# Designing a minibinder for a Salix TF-B3 domain-containing protein

The target, a TF-B3 domain-containing protein from Salix: MEVLMEKILSRTDIERRLAFPTSSRRAFSMLEGETAVYFEATDTIEKKWNFRLSRRSVITGDWLQFVREKGLKVGDKMFMWREEGATGVRYSVRAERQIFRVWVNVQ

The starting binder: SSEEADIEILRRGRRLAEEHFGGEPGLRRTIRQLIRAARSGRLDEGDRREAAESLESIEELAAERERQ

The predicted pose of the binder on its target:
């Protein structure tokens, strides 16, 4: 298991696109000429999301639909990780909100 | 009294935590600590405001979990 991202969501993340750590972008190979790669991530209720990761380390694609469906807000915490499985690498996402000073799964 | 009102808000939060958030045991523990503070007159205005906001959030998430 490799943690790719753990961050507090900003206004720009909620409104436009998810800024992704550049150190973690190295987990994705891009061929010469490619400006983005797509990957499928699975949430905690087993729904699948098709994210687009740009060479500039920005996630788009289904991201804003994910924000709307989960009701994400500025200040929520976002996690992404990957695991090696029998059929290849699997990507997972989880979001949390702080309630009574405890981080709670929003999914 | 205002202490009784604070405790009632916190008891509702605890009930929701027990019913819908069993996987987050820290939630129930923190609410219990807030109830103790309220009973001893140590719940300040910042804590009270945060508890009200947290109750709104837990009600929203509980309703969402019921729909799933």

All structures and binding effects here are model predictions, not experimental findings.

## Around the target's F100

Does the L10F mutant hold onto the target as well as the starting binder?

Prediction: No, it holds on less well. L10, in the binder's first helix, only grazes the target's F100. A larger aromatic side chain could in principle stack against that ring, but the mutant cannot be placed reliably on the target. Perhaps there is too little room. The starting binder remains the incumbent, the best design so far.

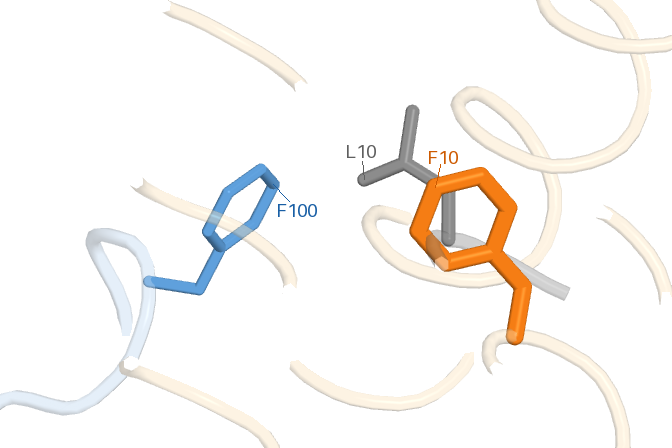
L10F beside target F100, with the old side chain in gray, the new one in orange and target residues in blue. Throughout, dashed lines are the polar contacts of just the one model drawn; the discussion ignores those that don't recur across predictions.

Is it true that L34I would leave binding unaffected?

Prediction: No, binding would rise. Both leucine and isoleucine at this helix 2 position rest against target F100, though the earlier branch of isoleucine may fit the ring differently. Elsewhere, binder F21 and E24 leave target V104, binder L27 leaves target I99, and E24 now hydrogen-bonds to the backbone and side chain of target N105. The gain may come from this resettling. L34I becomes the incumbent.

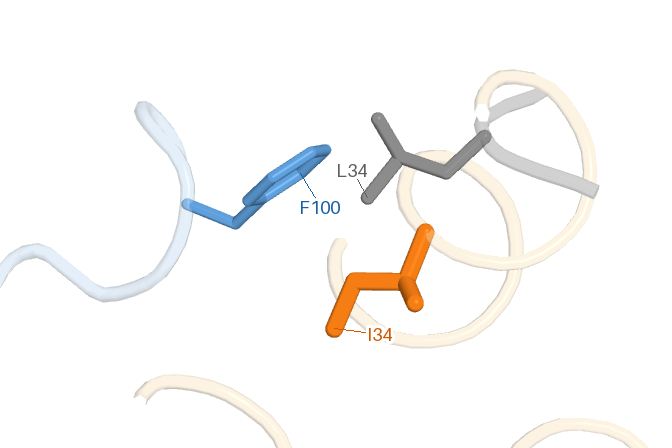
L34I beside target F100, with the old binder laid onto the new pose.

## Along the target's I99 to Q107

Is binding preserved with Q33R, I34H, I58T and R65Y together?

Prediction: No, it is greatly reduced, and the binding mode becomes uncertain. In the incumbent, Q33 and I34 meet target F100, I58 in helix 3 meets target I99, and R65 hydrogen-bonds to the target's N105 backbone while lying against its Q107. Histidine and threonine bring polarity to hydrophobic contacts, a plausible cost, though no mutation is tested alone.

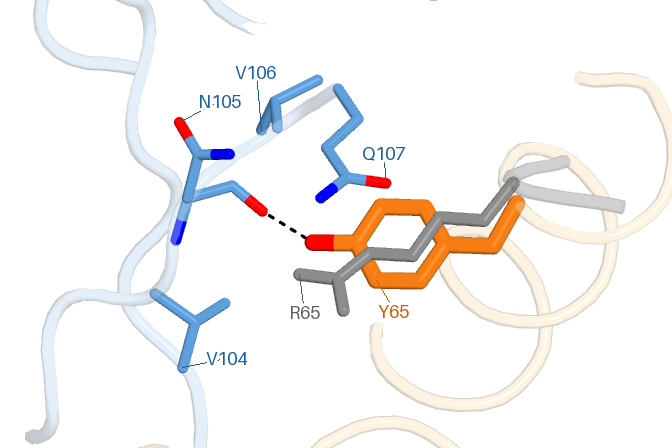
R65Y with target V104, N105, V106 and Q107.

Is binding lost with E24F, I34L, I58L and R65M?

Prediction: Yes, it declines sharply, leaving no dependable pose. The side chains of phenylalanine and methionine cannot supply the hydrogen bonds that the binder's loop residue E24 and helical R65 make to target N105. The leucines also reshape the contacts with target F100 and I99. Added hydrophobicity seems a poor substitute for polar pairing.

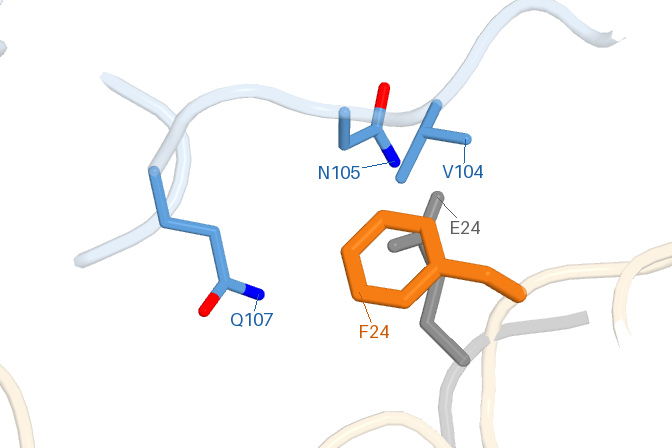
E24F with target V104, N105 and Q107, the mutant laid onto the earlier design's pose.

Does a mutant carrying Q33F, I34L, A37K and S54F hold on as well as the incumbent?

Prediction: No, it holds on far less well. All four original residues touch target F100, and the mutant has no clear position on the target. Two new rings and a long lysine probably overcrowd a site that the target's own ring already fills.

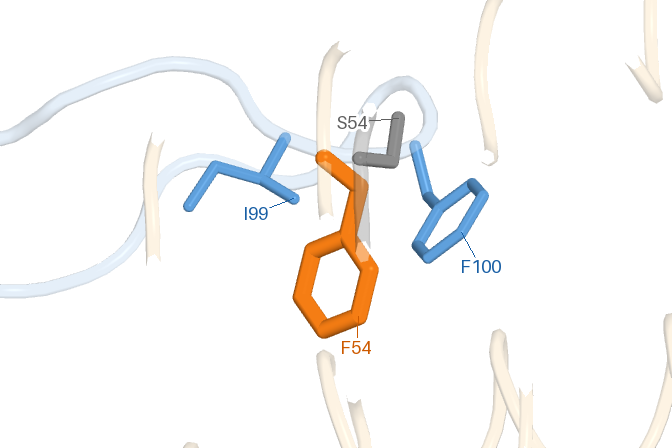
S54F with target I99 and F100.

Is it true that Q33N, S57A, I58R and Q68K would leave binding unaffected?

Prediction: No, binding would drop steeply, with no trustworthy arrangement of the complex. Binder Q33 touches target F100, S57 and I58 flank target I99, and the terminal Q68 hydrogen-bonds to the target's Q107 backbone. A charged arginine against hydrophobic I99 is one suspect among these changes.

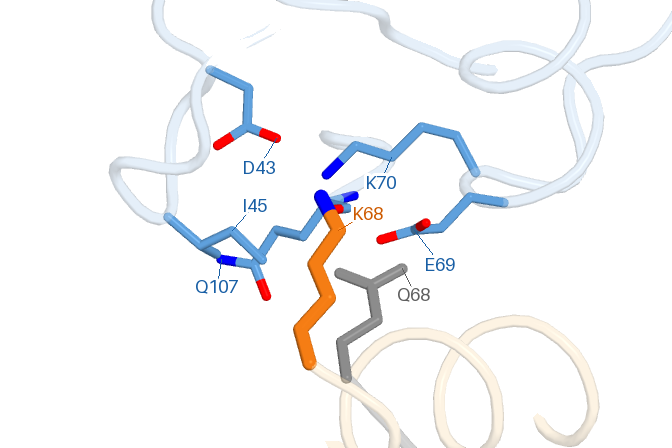
Q68K with target D43, I45, E69, K70 and Q107, the mutant laid onto the earlier design's pose.

Is binding preserved in the G26A, T30S, S57D mutant?

Prediction: Preserved and improved. In helix 2, G26 only brushes target V102, W103 and V104, whereas alanine sits against V104 and should also steady the helix. S30 keeps threonine's hydrogen bond to the target's I99 backbone and its contact with V102, but gives up V104. D57, like serine, leans on target I99. The three share the credit and all pass into the new incumbent.

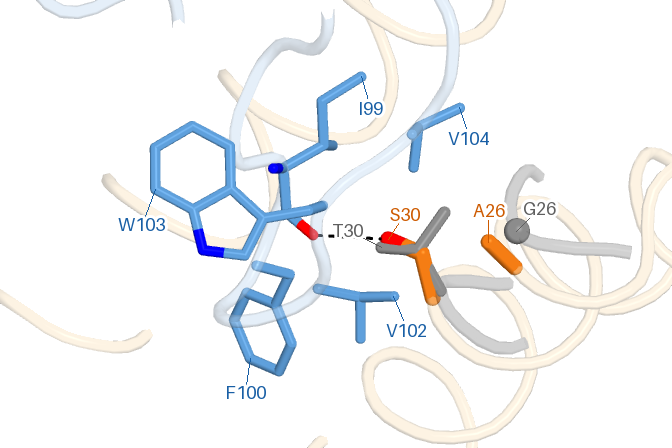
T30S and G26A with target I99, F100, V102, W103 and V104.

## The target's F100 backbone and its neighbors

Is binding lost with S54N?

Prediction: Yes, binding declines. Binder S54, in helix 3, touches target F100 and hydrogen-bonds to its backbone. Asparagine does both and also reaches target I99. Binder L10 and F21 gain contacts with target F100 and V104 respectively, while A26 moves from target V104 to V102. However, binder E24 loses its hold on the target's N105 side chain. That may be a cost, but these mixed changes do not clearly explain the decline. The incumbent keeps S54.

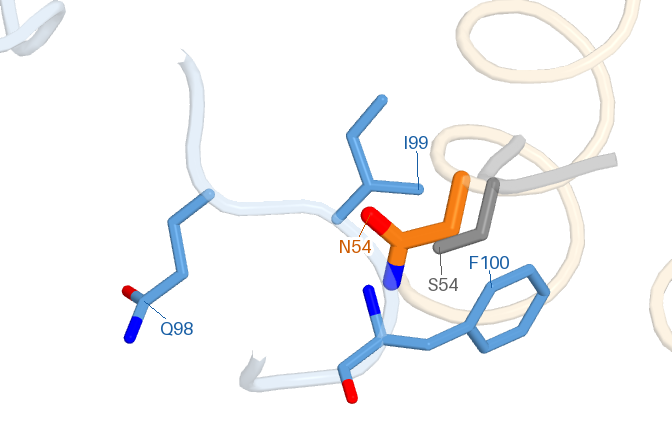
S54N with target Q98, I99 and F100.

Does the S1M, D47E, S54N mutant hold on as well as the incumbent?

Prediction: No, it holds on far less well and cannot be docked with confidence. Binder S1 has no steady contact, D47 only skims target R101, and S54 bonds to the target's F100 backbone. S54N alone kept a defined pose, so the additional mutations seem to matter, though the contacts do not say how.

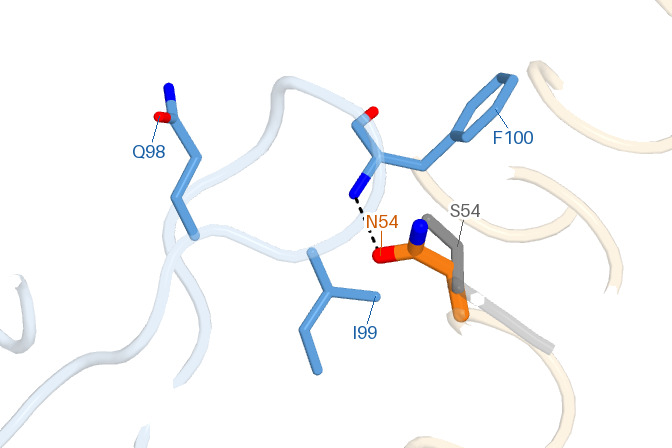
S54N with target Q98, I99 and F100.

Is it true that E24M, I34V, E50D and R65A would leave binding unaffected?

Prediction: No, binding would drop heavily, and the pose shifts. Binder M24 lies against target V104 instead of bonding to N105, and A65 loses arginine's contacts with target N105 and Q107. V34 still meets target F100, but the shorter D50 gives up glutamate's F100 contact and salt bridge to target R101. Binder S30 also loses its backbone hydrogen bond. New hydrophobic contacts from binder L10 and F21 apparently cannot repay these polar losses.

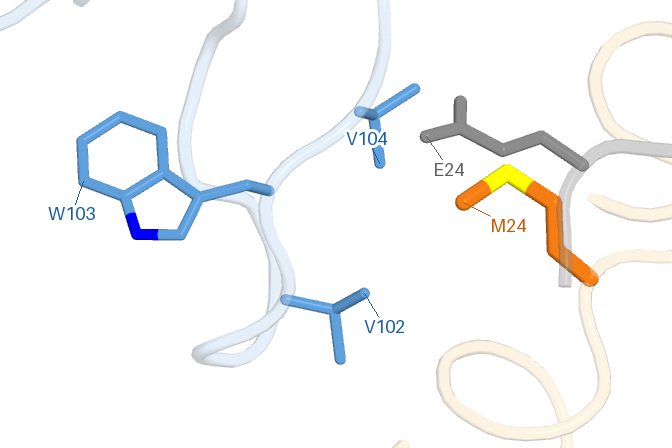
E24M with target V102, W103 and V104, the old binder laid onto the new pose.

Is binding preserved with I34L, S54N and I58A?

Prediction: No, it is greatly reduced, and the pose is unresolved. I34L undoes an earlier gain beside target F100, S54N alters the partner of the F100 backbone, and I58A removes most of a side chain that covers target I99. Together they probably loosen the fit around both target residues.

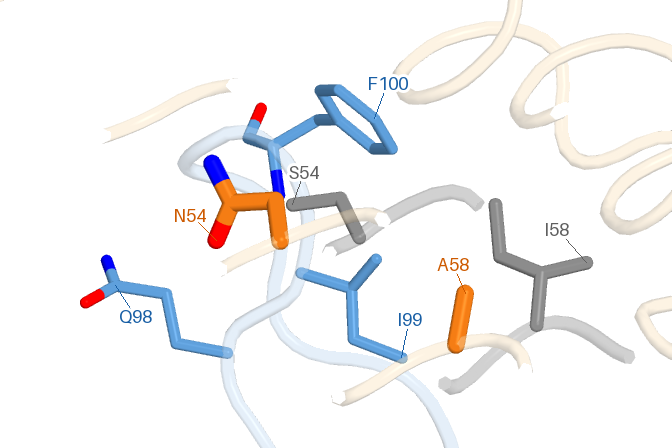
S54N and I58A with target Q98, I99 and F100.

Is binding lost with E24L, I34E and S54A?

Prediction: Yes, it falls a long way, and no convincing complex forms. Leucine and alanine lack the groups that hydrogen-bond to target N105 and the F100 backbone, while glutamate puts a charge where I34 meets the F100 ring. Each looks like a chemical mismatch, but their shares cannot be separated.

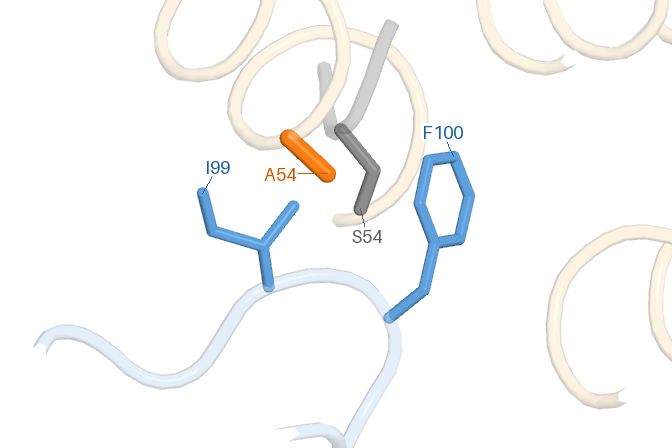
S54A with target I99 and F100.

## The flanks: the target's R101 to Q107

Does the E24D, Q33E, Q68L mutant hold on as well as the incumbent?

Prediction: No, it holds on far less well. Binder D24 keeps the charge but seems too short to reach target N105, and merely grazes V104. L68 loses glutamine's contacts with target I45 and Q107, including the backbone hydrogen bond. E33 still touches target F100, and binder R29 gains target V102, so the damage probably lies near the target's C terminus.

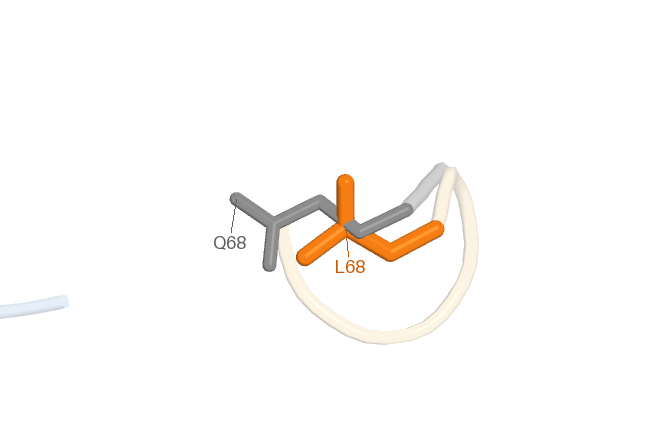
Q68L, with the old binder laid onto the new pose and no target residue close enough to be drawn.

Is it true that A26L, Q33H, L61M and R65E would leave binding unaffected?

Prediction: No, binding would drop sharply. Binder L26 adds target V102 to alanine's V104 contact, H33 stays against target F100, and M61 meets target I99 more firmly than leucine did. Yet E65, with its charge reversed, lets go of target N105 and Q107. Binder E24 also loses its bond to the N105 backbone, and D57 leaves I99. Again, extra packing seems not to offset lost hydrogen bonds.

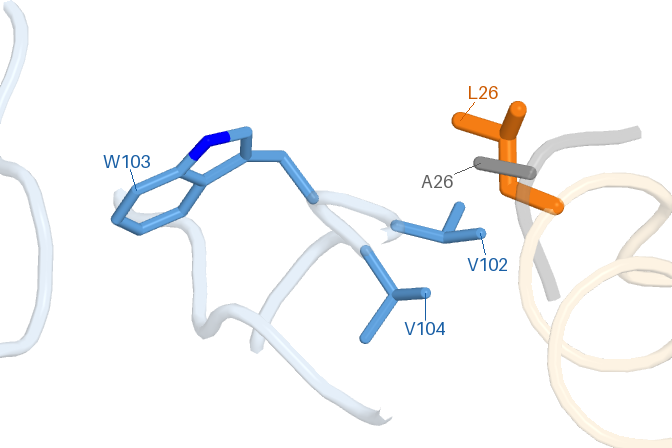
A26L with target V102, W103 and V104.

Is binding preserved with I34T, A37F and E50R?

Prediction: No, it is greatly reduced. Binder T34 still touches target F100, but with less hydrophobic surface, and bulky F37 loses the contact that alanine had. R50 loses both F100 and the salt bridge to target R101, which now faces a like charge. Binder E24 also slips from the target's N105 side chain toward V104.

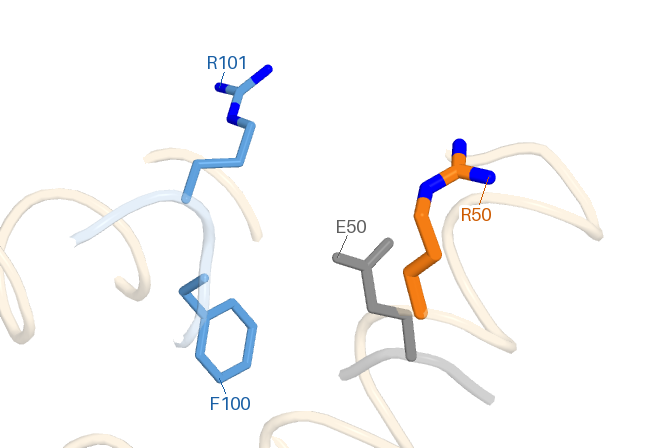
E50R with target F100 and R101.

## Both ends of the contact strip

Is binding lost with A5T, Q33R, R65Y and E66A?

Prediction: Yes, binding declines. Binder positions 5 and 66 make no steady contact before or after. R33 still meets target F100, and Y65 keeps the bond to the target's N105 backbone and the Q107 contact. Binder L61 gains target V104, but S54 loses its bond to the F100 backbone, a possible cause. Q33R and R65Y can thus coexist with a defined pose, which casts suspicion on their earlier companions, I34H and I58T, although the background differs.

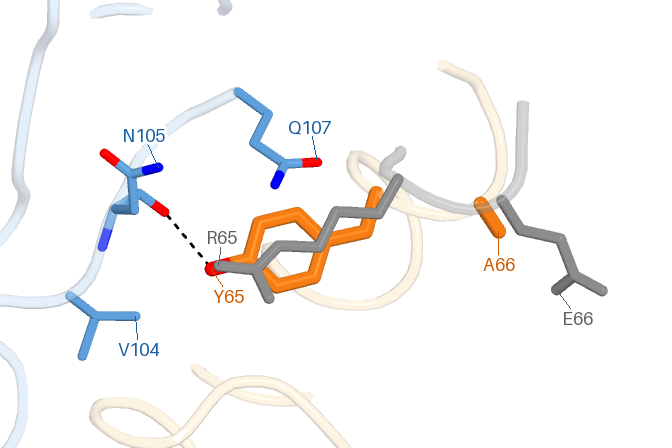
R65Y and E66A with target V104, N105 and Q107.

Does the G13A, S40A, E53S, S54N mutant hold on as well as the incumbent?

Prediction: Yes, and even better. In helix 1, A13 reaches target F100, where glycine had no steady contact. Neither position 40 nor 53 engages the target before or after. N54 keeps the F100 backbone bond and adds target I99, with the same shifts at binder L10, F21, E24 and A26 as under S54N alone. Since S54N alone was a setback, its companions appear to make the difference. The new methyl group at 13 is a likely contributor, though never isolated. This mutant becomes the incumbent.

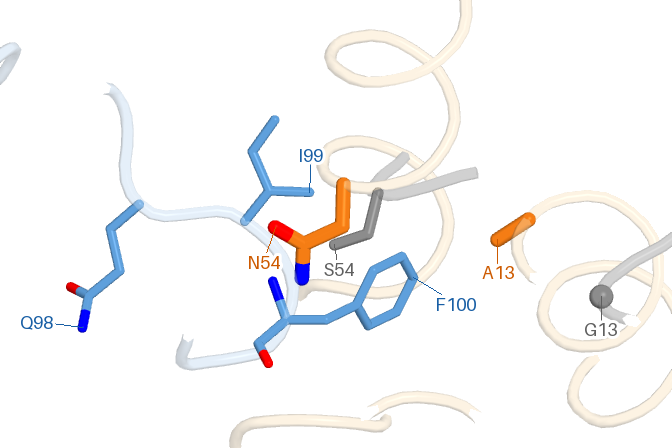
S54N and G13A with target Q98, I99 and F100.

## What the target asks of a binder

The best design carries G13A, G26A, T30S, L34I, S40A, E53S, S54N and S57D. It has a confidently modelled interface and is predicted to bind far better than the starting binder.

Its sequence: SSEEADIEILRRARRLAEEHFGGEPALRRSIRQIIRAARAGRLDEGDRREAASNLEDIEELAAERERQ

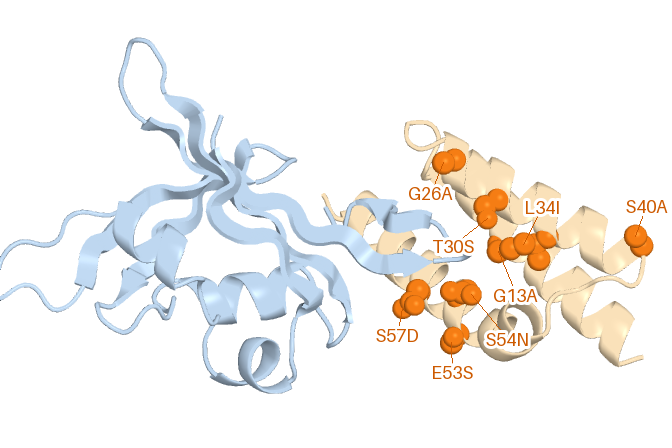
The final complex, with the target in pale blue, the binder in pale orange and side chains that differ from the start as orange spheres.

The predictions favor a close aliphatic fit around the target's I99 and F100. Binder L10, A13, I31, I34 and I58 surround F100, while L27, I58 and L61 cover I99. Isoleucine is preferred to leucine at 34, and small residues suit 13 and 26. Binder A26 meets target V102, and F21 and L27 meet V104.

They also favor polar side chains of the right reach. Binder S30 and N54 bond to the target's F100 backbone, though asparagine at 54 was favored only alongside other mutations. E24 and R65 bond to the target's N105 backbone, and Q68 to that of Q107. Acidic residues suit the target's basic rim: binder D47 pairs with R101, and D57 and E60 with K73 and R97.

The predictions argue against large rings crowding F100, polar or charged replacements at binder 34 and 58, shortening or reversing the charge of E50, and trading hydrogen bonds for hydrophobic bulk. Most of these warnings come from combined mutations, so they describe patterns more securely than single residues.